Q: What surface of the target does the binder cover?

A: A largely helical, hydrophobic face, bordered by charged residues, on an ArsR family transcriptional regulator from Alphaproteobacteria. All structures here are computed, so every binding effect is a prediction rather than a measurement.

Q: The target is: MDNLSDTFFALSDPTRRAILLRLSKGDATVGELASPFEMSAPAITKHLKILERSGLIRKEKDGQLRRCILQEKPLKGASEWLEHYSHFWEGSFAQLDDTLKVLVAEEDAE

The starting 80-residue minibinder is: SRTEELERIVDETGLPPTEKKVMKLLIYGEAKGFSVRQLKDMLAKSNPIAADQFEILMIILRTMNLPKELKEVLEKVENQ

A model of the two together, with the target as the first chain:
């Protein structure tokens, strides 16, 4: 199975991206992840299985609980691939950057 | 200025070019009091693909070993 394909499939869902963002701040149990999303245990578990299959998370035993831990290796692979297509979104970053710089420069001039 | 100093710190990192661009967006967004969500929403108005890429790049940046000054910017924009 192609790890890059699994990575992009896992990243295609907004809930899974939010889970990954939470895990980027520190590991968490399934319960700690489920509460903020107001999801049933089966619903959150489905997302976690997809993330685990892709290698984006791993689980470790913590007593009777399992902790979910972010793994950065597939993210690095995805980032390297995306660089080939940066022109699809790079202009939008540049436009926002220009806007923010003008707003900051106006504040500094006060 | 503080934003110009932070930009120099970004330039001195070994970050890939796109991650540097995102970090600079965060520096100026933080200076204006914008959150990650607000910055994503601003991108989404013109280009939903850019907003999705911004979200992925935020996750990647969080996993990197960044200088303290840049970590503080990340924390501020994520907690606003």
């Amino acid at each position: 199975m192609d790890n890059l394909s699994d990575t992009f499939f896992a990243l295609s869902d907004p809930t899974r991206r939010a889970i990954l963002l939470r895990l980027s701040k520190g590991d968490a149990t399934v319960g700690e992840l489920a509460s903020p999303f107001e999801m049933s245990a089966p619903a959150i578990t489905k997302h976690l299985k997809i993330l685990e299959r892709s290698g984006l998370i791993r689980k470790e035993k913590d007593g009777q609980l399992r902790r979910c831990i972010l793994q950065e290796k597939p993210l690095k692979g995805a980032s390297e691939w995306l660089e080939h297509y940066s022109h699809f979104w790079e202009g939008s970053f540049a436009q926002l950057d220009d806007t923010l710089k003008v707003l900051v420069a106006e504040e500094d001039a006060e | 200025s503080r934003t110009e100093e932070l930009e120099r710190i970004v330039d001195e990192t070994g970050l890939p070019p796109t991650e540097k661009k995102v970090m600079k967006l965060l520096i100026y967004g933080e200076a204006k009091g914008f959150s990650v969500r607000q910055l994503k929403d601003m991108l989404a108005k013109s280009n939903p693909i850019a907003a999705d890429q911004f979200e992925i790049l935020m996750i990647i940046l969080r996993t990197m070993n960044l200088p303290k000054e840049l970590k503080e910017v990340l924390e501020k924009v994520e907690n606003q």

How do we tell their residues apart?

A: Mutations are always in the binder. Three-letter names refer to the target unless marked as the binder's. Each trial builds on the baseline, the best design so far.

Q: In helix 2, leucine 25 rests against Phe93, Leu96 and Asp97; in helix 3, lysine 40 lies near Arg17. What is the verdict on leucine 25 to isoleucine with lysine 40 to arginine?

A: Favourable; predicted binding goes up, and both are kept. Isoleucine retains those contacts, while arginine has no stable partner, possibly easing repulsion from Arg17.

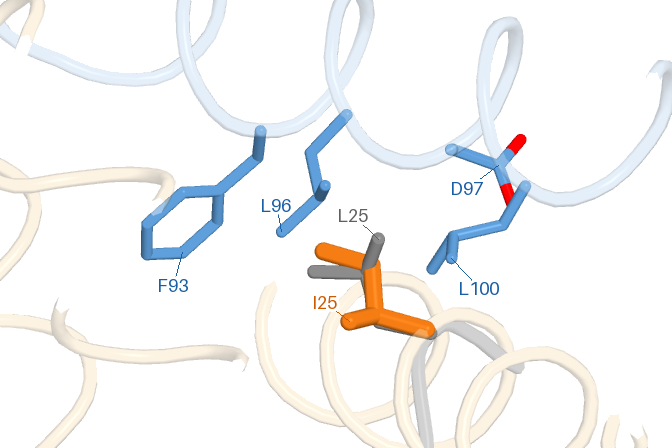
Leucine 25 to isoleucine beside Phe93, Leu96 and Asp97, with the old side chain gray, the new orange and target residues blue. Dashes in these pictures mark polar contacts in a single prediction; some don't hold up in repeat predictions, and the text doesn't count them.

Q: Glycine 29 grazes Leu100, and glutamine 53, in helix 4, meets Trp89. Does glycine 29 to valine with glutamine 53 to arginine favour binding?

A: It strongly disfavours predicted binding. No reliable complex emerges, but crowding or a charge among hydrophobic residues could be responsible.

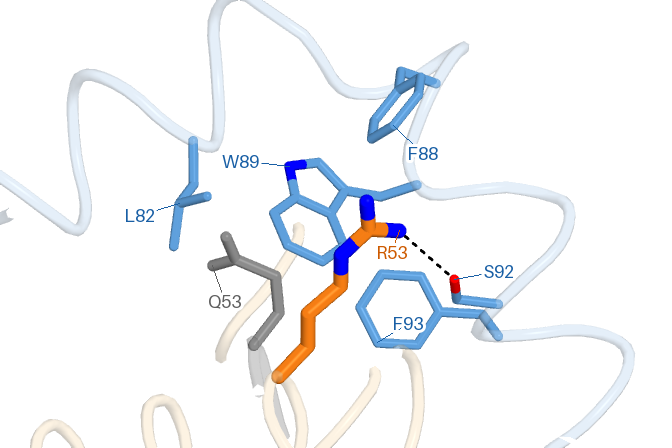
Glutamine 53 to arginine beside Leu82, Trp89 and Phe93.

Q: Tyrosine 28 lies against Leu100, Lys101 and Val104, and phenylalanine 54 against Phe93. Is tyrosine 28 to tryptophan with phenylalanine 54 to isoleucine an improvement?

A: No, it's a predicted step backward. The binder's placement is uncertain; the original rings may simply fit better.

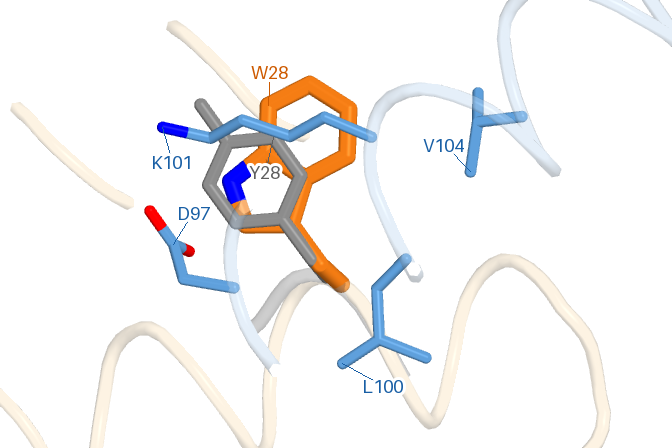
Tyrosine 28 to tryptophan beside Leu100, Lys101 and Val104.

Q: Serine 46, in helix 3, brushes Ser92. How would you judge serine 46 to lysine?

A: Neutral; modelled binding is flat, and serine stays. Lysine only skims Gln95, probably too lightly to matter.

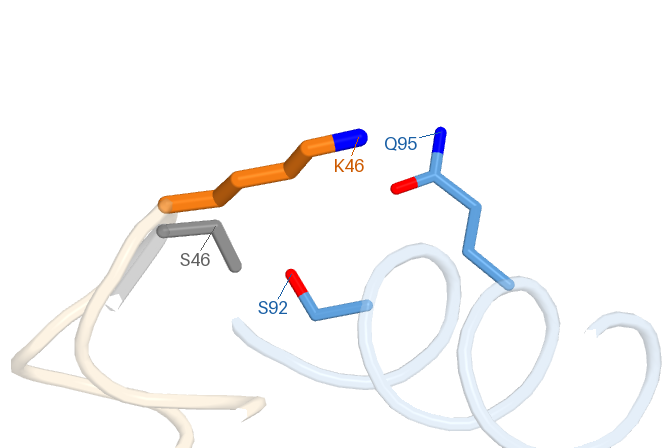
Serine 46 to lysine beside Ser92 and Gln95.

Q: Isoleucine 25 contacts Phe93, Leu96 and Asp97; isoleucine 59 contacts Arg17, Leu20, Leu21 and Leu75. Does changing both to valine favour binding?

A: It disfavours computed binding. There is no dependable structure, though shorter side chains may underfill both patches.

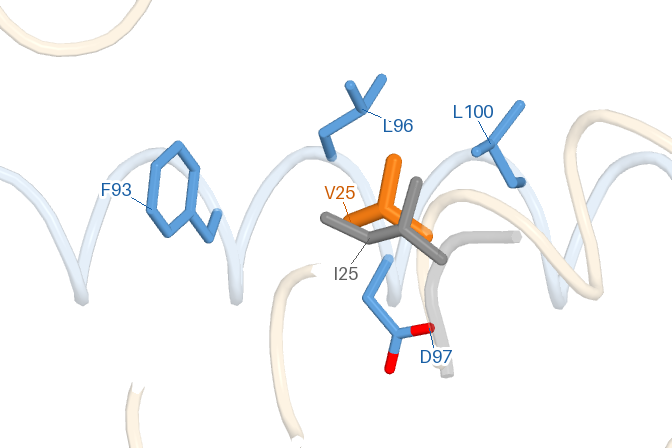
Isoleucine 25 to valine beside Phe93, Leu96 and Asp97.

Q: Proline 16, in a loop, grazes Ser79 and Glu83, while arginine 62 leans on Ser24. Does proline 16 to leucine with arginine 62 to asparagine improve on the baseline?

A: Yes, a predicted improvement, and both carry forward. Leucine lies against Ser79 and Glu80, asparagine hydrogen-bonds to Ser24, and binder Glu19 gains a salt bridge to Lys76. Any of these could contribute.

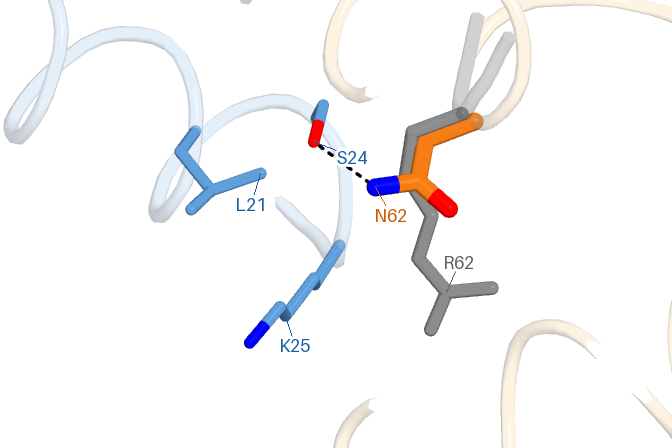
Arginine 62 to asparagine beside Leu21, Ser24 and Lys25.

Q: Glutamate 19 pairs with Lys76 and hydrogen-bonds to Ser79; aspartate 52 pairs with Arg17. Your verdict on glutamate 19 to aspartate with aspartate 52 to glutamate?

A: Neutral; expected binding is level, and the baseline stands. Both salt bridges and the hydrogen bond disappear, suggesting they add little overall.

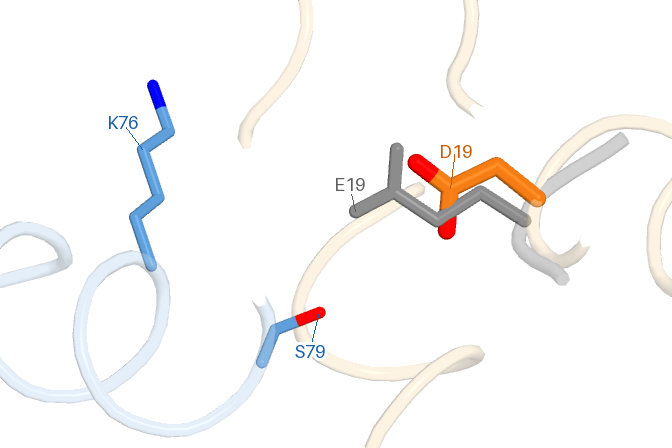
Glutamate 19 to aspartate beside Lys76 and Ser79.

Q: Isoleucine 25 covers Phe93, Leu96 and Asp97, and isoleucine 56 touches Arg17. Does isoleucine 25 to alanine with isoleucine 56 to glutamate help or hinder?

A: It greatly hinders predicted binding. The binder cannot be placed reliably, plausibly because two helices lose hydrophobic surface.

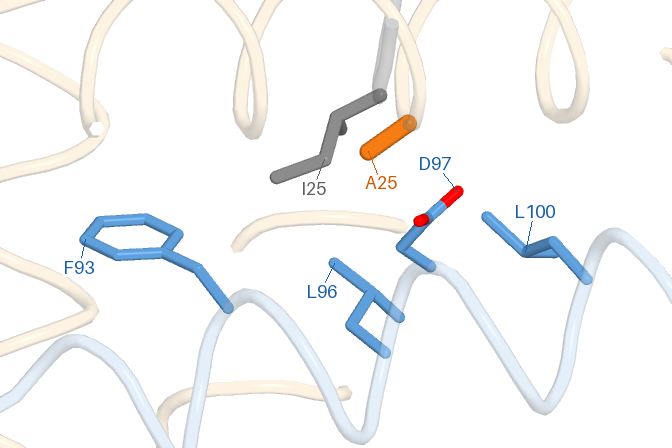
Isoleucine 25 to alanine beside Phe93, Leu96 and Asp97.

Q: Glutamine 53 meets Trp89, and isoleucine 60 meets Leu75 and Ser79. Is glutamine 53 to valine with isoleucine 60 to valine an improvement?

A: Yes, a large predicted one, and both join the baseline. Binder Val53 nestles among Leu82, Trp89 and Phe93, position 60 keeps its partners, and binder Ile56 reaches Leu11. A nonpolar side chain probably suits the aromatic cluster, though either mutation could contribute.

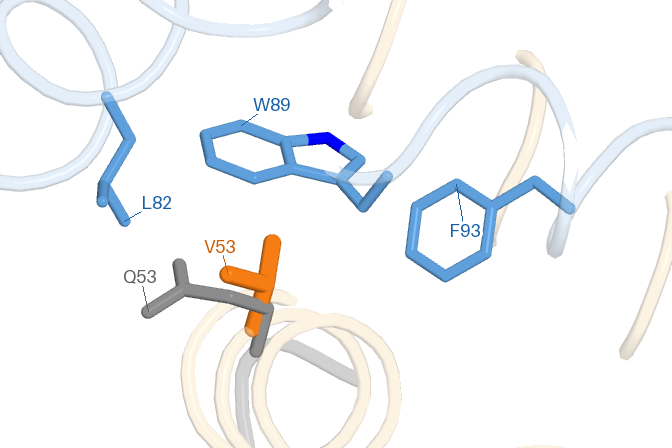
Glutamine 53 to valine beside Leu82, Trp89 and Phe93.

Q: Valine 53 occupies that cluster, while asparagine 62 now just brushes Leu21 and Ser24. How do you rate valine 53 to alanine with asparagine 62 to leucine?

A: Unfavourable; computed binding drops sharply. Leucine reaches Leu21, but alanine retains only Trp89, perhaps leaving a gap.

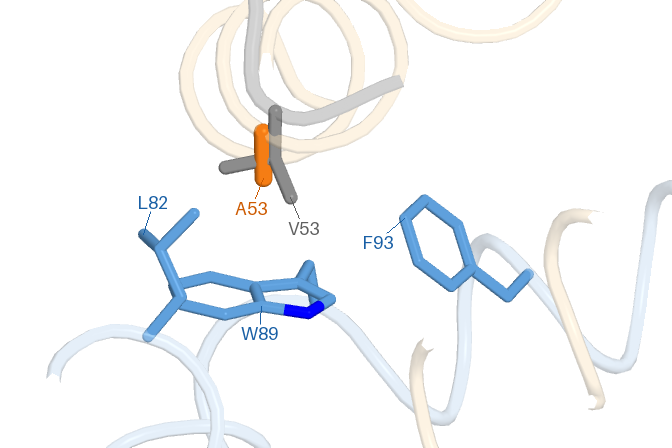
Valine 53 to alanine beside Leu82, Trp89 and Phe93.

Q: In the loops, leucine 16 touches Glu80, and phenylalanine 34 covers Leu100 and Leu103. Does leucine 16 to tyrosine with phenylalanine 34 to methionine favour binding?

A: It disfavours modelled binding. Tyrosine adds contact with Glu83, but methionine scarcely reaches Leu100, and that lost hydrophobic packing may count for more.

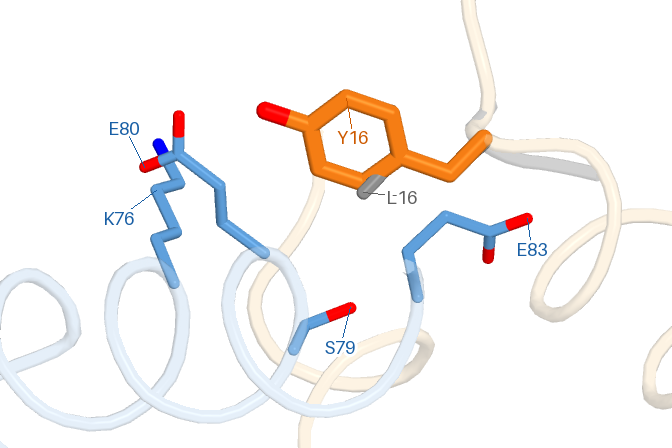
Leucine 16 to tyrosine beside Glu80 and Glu83.

Q: Glutamate 19 engages Lys76 and Ser79; asparagine 47, in a loop, hydrogen-bonds to Ser92 and the Phe88 backbone. Is glutamate 19 to tyrosine with asparagine 47 to tryptophan an improvement?

A: No, it's a long step backward in the predictions. Tyrosine keeps only the Ser79 bond, and tryptophan trades hydrogen bonds for packing against Phe88 and Trp89. Since an earlier trial tolerates losing the Lys76 bridge, the lost loop bonds or added bulk seem likelier causes.

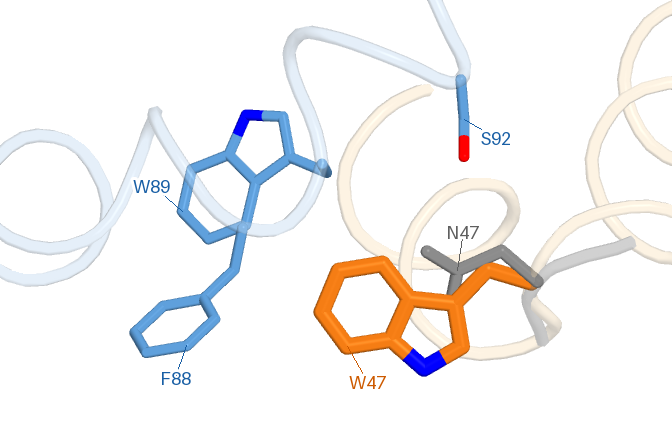
Asparagine 47 to tryptophan beside Phe88, Trp89 and Ser92.

Q: Isoleucine 25 now touches Phe93 and Leu96. What is the verdict on isoleucine 25 to leucine alone?

A: Neutral; predicted binding is flat, so isoleucine stays. Leucine covers both and adds Asp97. Either isomer seems to fit, hinting that the first trial's gain comes from position 40, although the background differs.

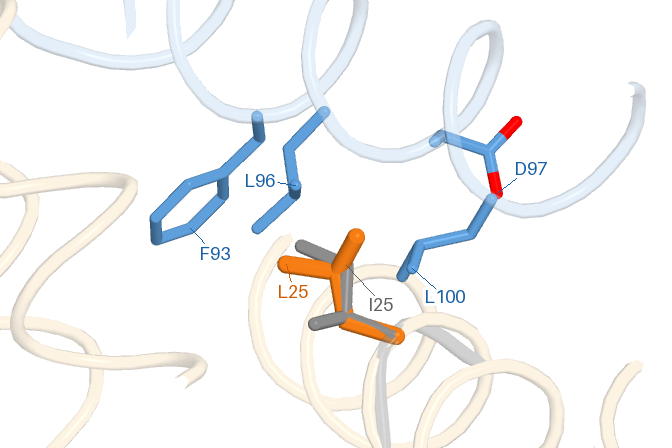
Isoleucine 25 to leucine beside Phe93, Leu96 and Asp97.

Q: Tyrosine 28 contacts Leu100, Lys101 and Val104; valine 53 contacts Leu82, Trp89 and Phe93. Does tyrosine 28 to arginine with valine 53 to phenylalanine favour binding?

A: It heavily disfavours expected binding. Arginine pairs with Asp97 but loses Val104 and sits near the like-charged Lys101. Phenylalanine loses Phe93, perhaps being too bulky to settle in.

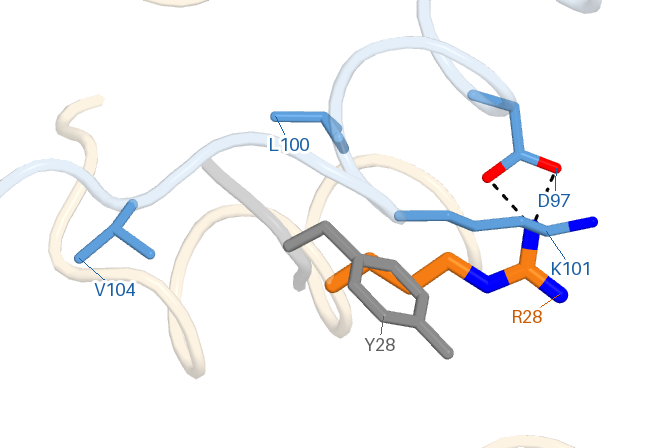
Tyrosine 28 to arginine beside Asp97, Lys101 and Val104.

Q: Serine 46 grazes Ser92, and valine 53 sits in its cluster. Does serine 46 to isoleucine with valine 53 to glutamine beat the baseline?

A: No, it's a large predicted setback. Isoleucine rests against Ser92, Gln95 and Leu96, but positions 53 and 54 both lose Phe93. That supports a preference for valine without isolating it.

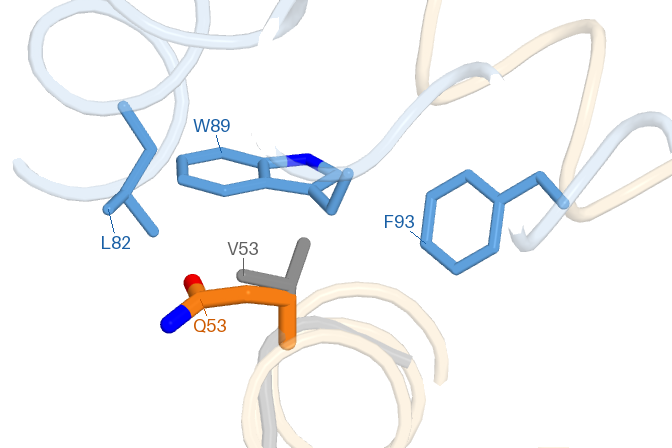
Valine 53 to glutamine beside Leu82, Trp89 and Phe93.

Q: Methionine 42, in helix 3, leans on Leu96. How would you judge methionine 42 to isoleucine?

A: Neutral; computed binding holds steady, and methionine remains. Isoleucine also meets Leu96, so either hydrophobic shape apparently serves.

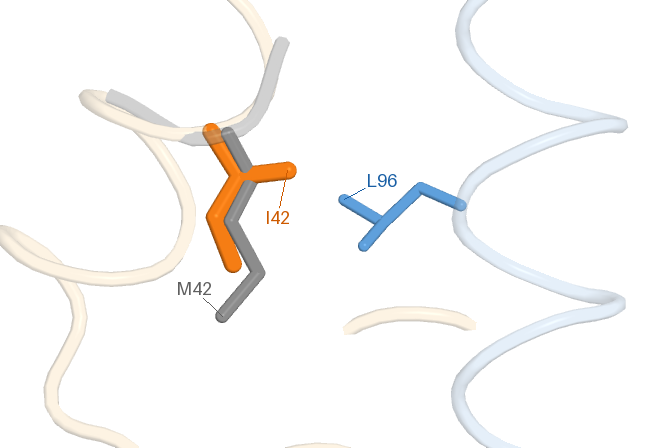
Methionine 42 to isoleucine beside Leu96.

Q: Alanine 31 skims Val104 and Glu107, and isoleucine 56 touches Leu11. Does alanine 31 to histidine with isoleucine 56 to aspartate help or hinder?

A: It severely hinders predicted binding, leaving no trustworthy arrangement. An acid beside Leu11 may be costly, as may histidine's bulk.

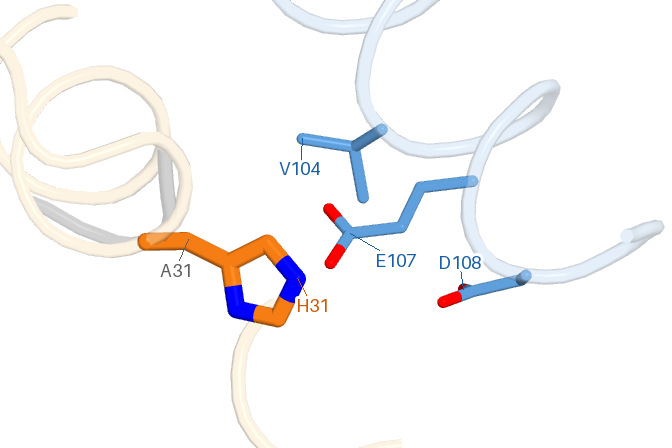
Alanine 31 to histidine beside Val104, Glu107 and Asp108.

Q: Methionine 58, in helix 4, rests on Leu21. Is methionine 58 to phenylalanine an improvement?

A: Yes, modelled binding improves, and the mutation is kept. The ring stays on Leu21, which binder Asn62 and Glu78 now also contact. A broader, stiffer side chain may tighten the packing there.

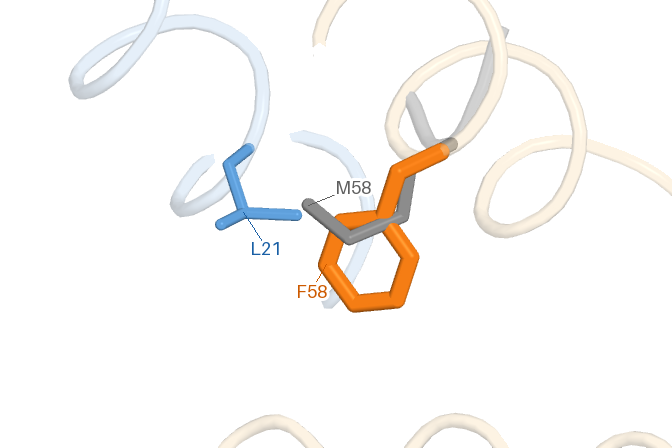
Methionine 58 to phenylalanine beside Leu21.

Q: Glutamate 19 engages Lys76 and Ser79, while isoleucine 59 meets Arg17, Leu20 and Leu21. Your verdict on glutamate 19 to glutamine with isoleucine 59 to methionine?

A: Unfavourable; predicted binding falls steeply. Glutamine keeps only the Ser79 bond, methionine keeps only Leu20, and binder Ile56 leaves Leu11. Poorer packing along helix 4 is the likelier cause, given the earlier tolerance at position 19.

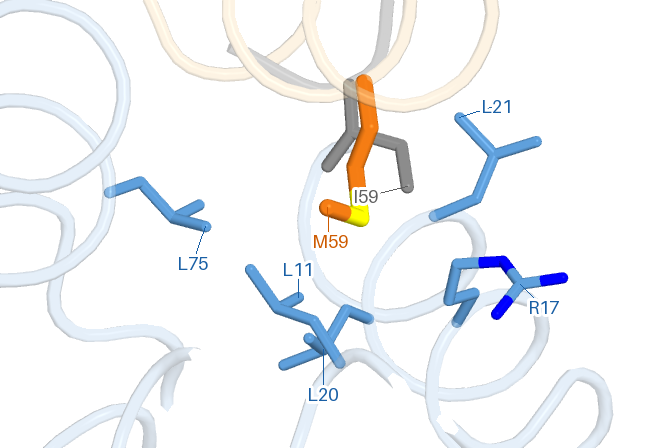
Isoleucine 59 to methionine beside Arg17, Leu20 and Leu21.

Q: Which design is best overall?

A: The baseline carrying binder Leu16, Ile25, Arg40, Val53, Phe58, Val60 and Asn62, which is predicted to bind far better than the start.

Its sequence is: SRTEELERIVDETGLLPTEKKVMKILIYGEAKGFSVRQLRDMLAKSNPIAADVFEILFIVLNTMNLPKELKEVLEKVENQ

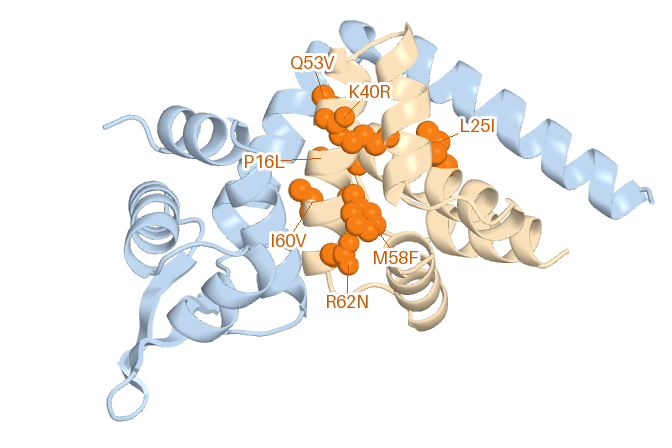
The final complex, with the target pale blue, the binder pale orange and side chains that differ from the start as orange spheres.

Q: What does this target want from a binder?

A: The predictions favour closely fitted hydrophobic side chains. On binder helix 4, that means valine at 53 for Leu82, Trp89 and Phe93, isoleucine at 56 for Leu11, phenylalanine at 58 for Leu21, and isoleucine at 59 for Arg17, Leu20 and Leu21. Along the stretch from Phe93 to Val104, they favour isoleucine or leucine at 25, tyrosine at 28 and phenylalanine at 34. Asparagine at 47 supplies hydrogen bonds nearby.

Most mutations come in pairs, so individual preferences are largely inferred. Still, the predictions argue against shrinking position 25, making 53 tiny, bulky or polar, reshaping 59, or placing charge at 28 or 56.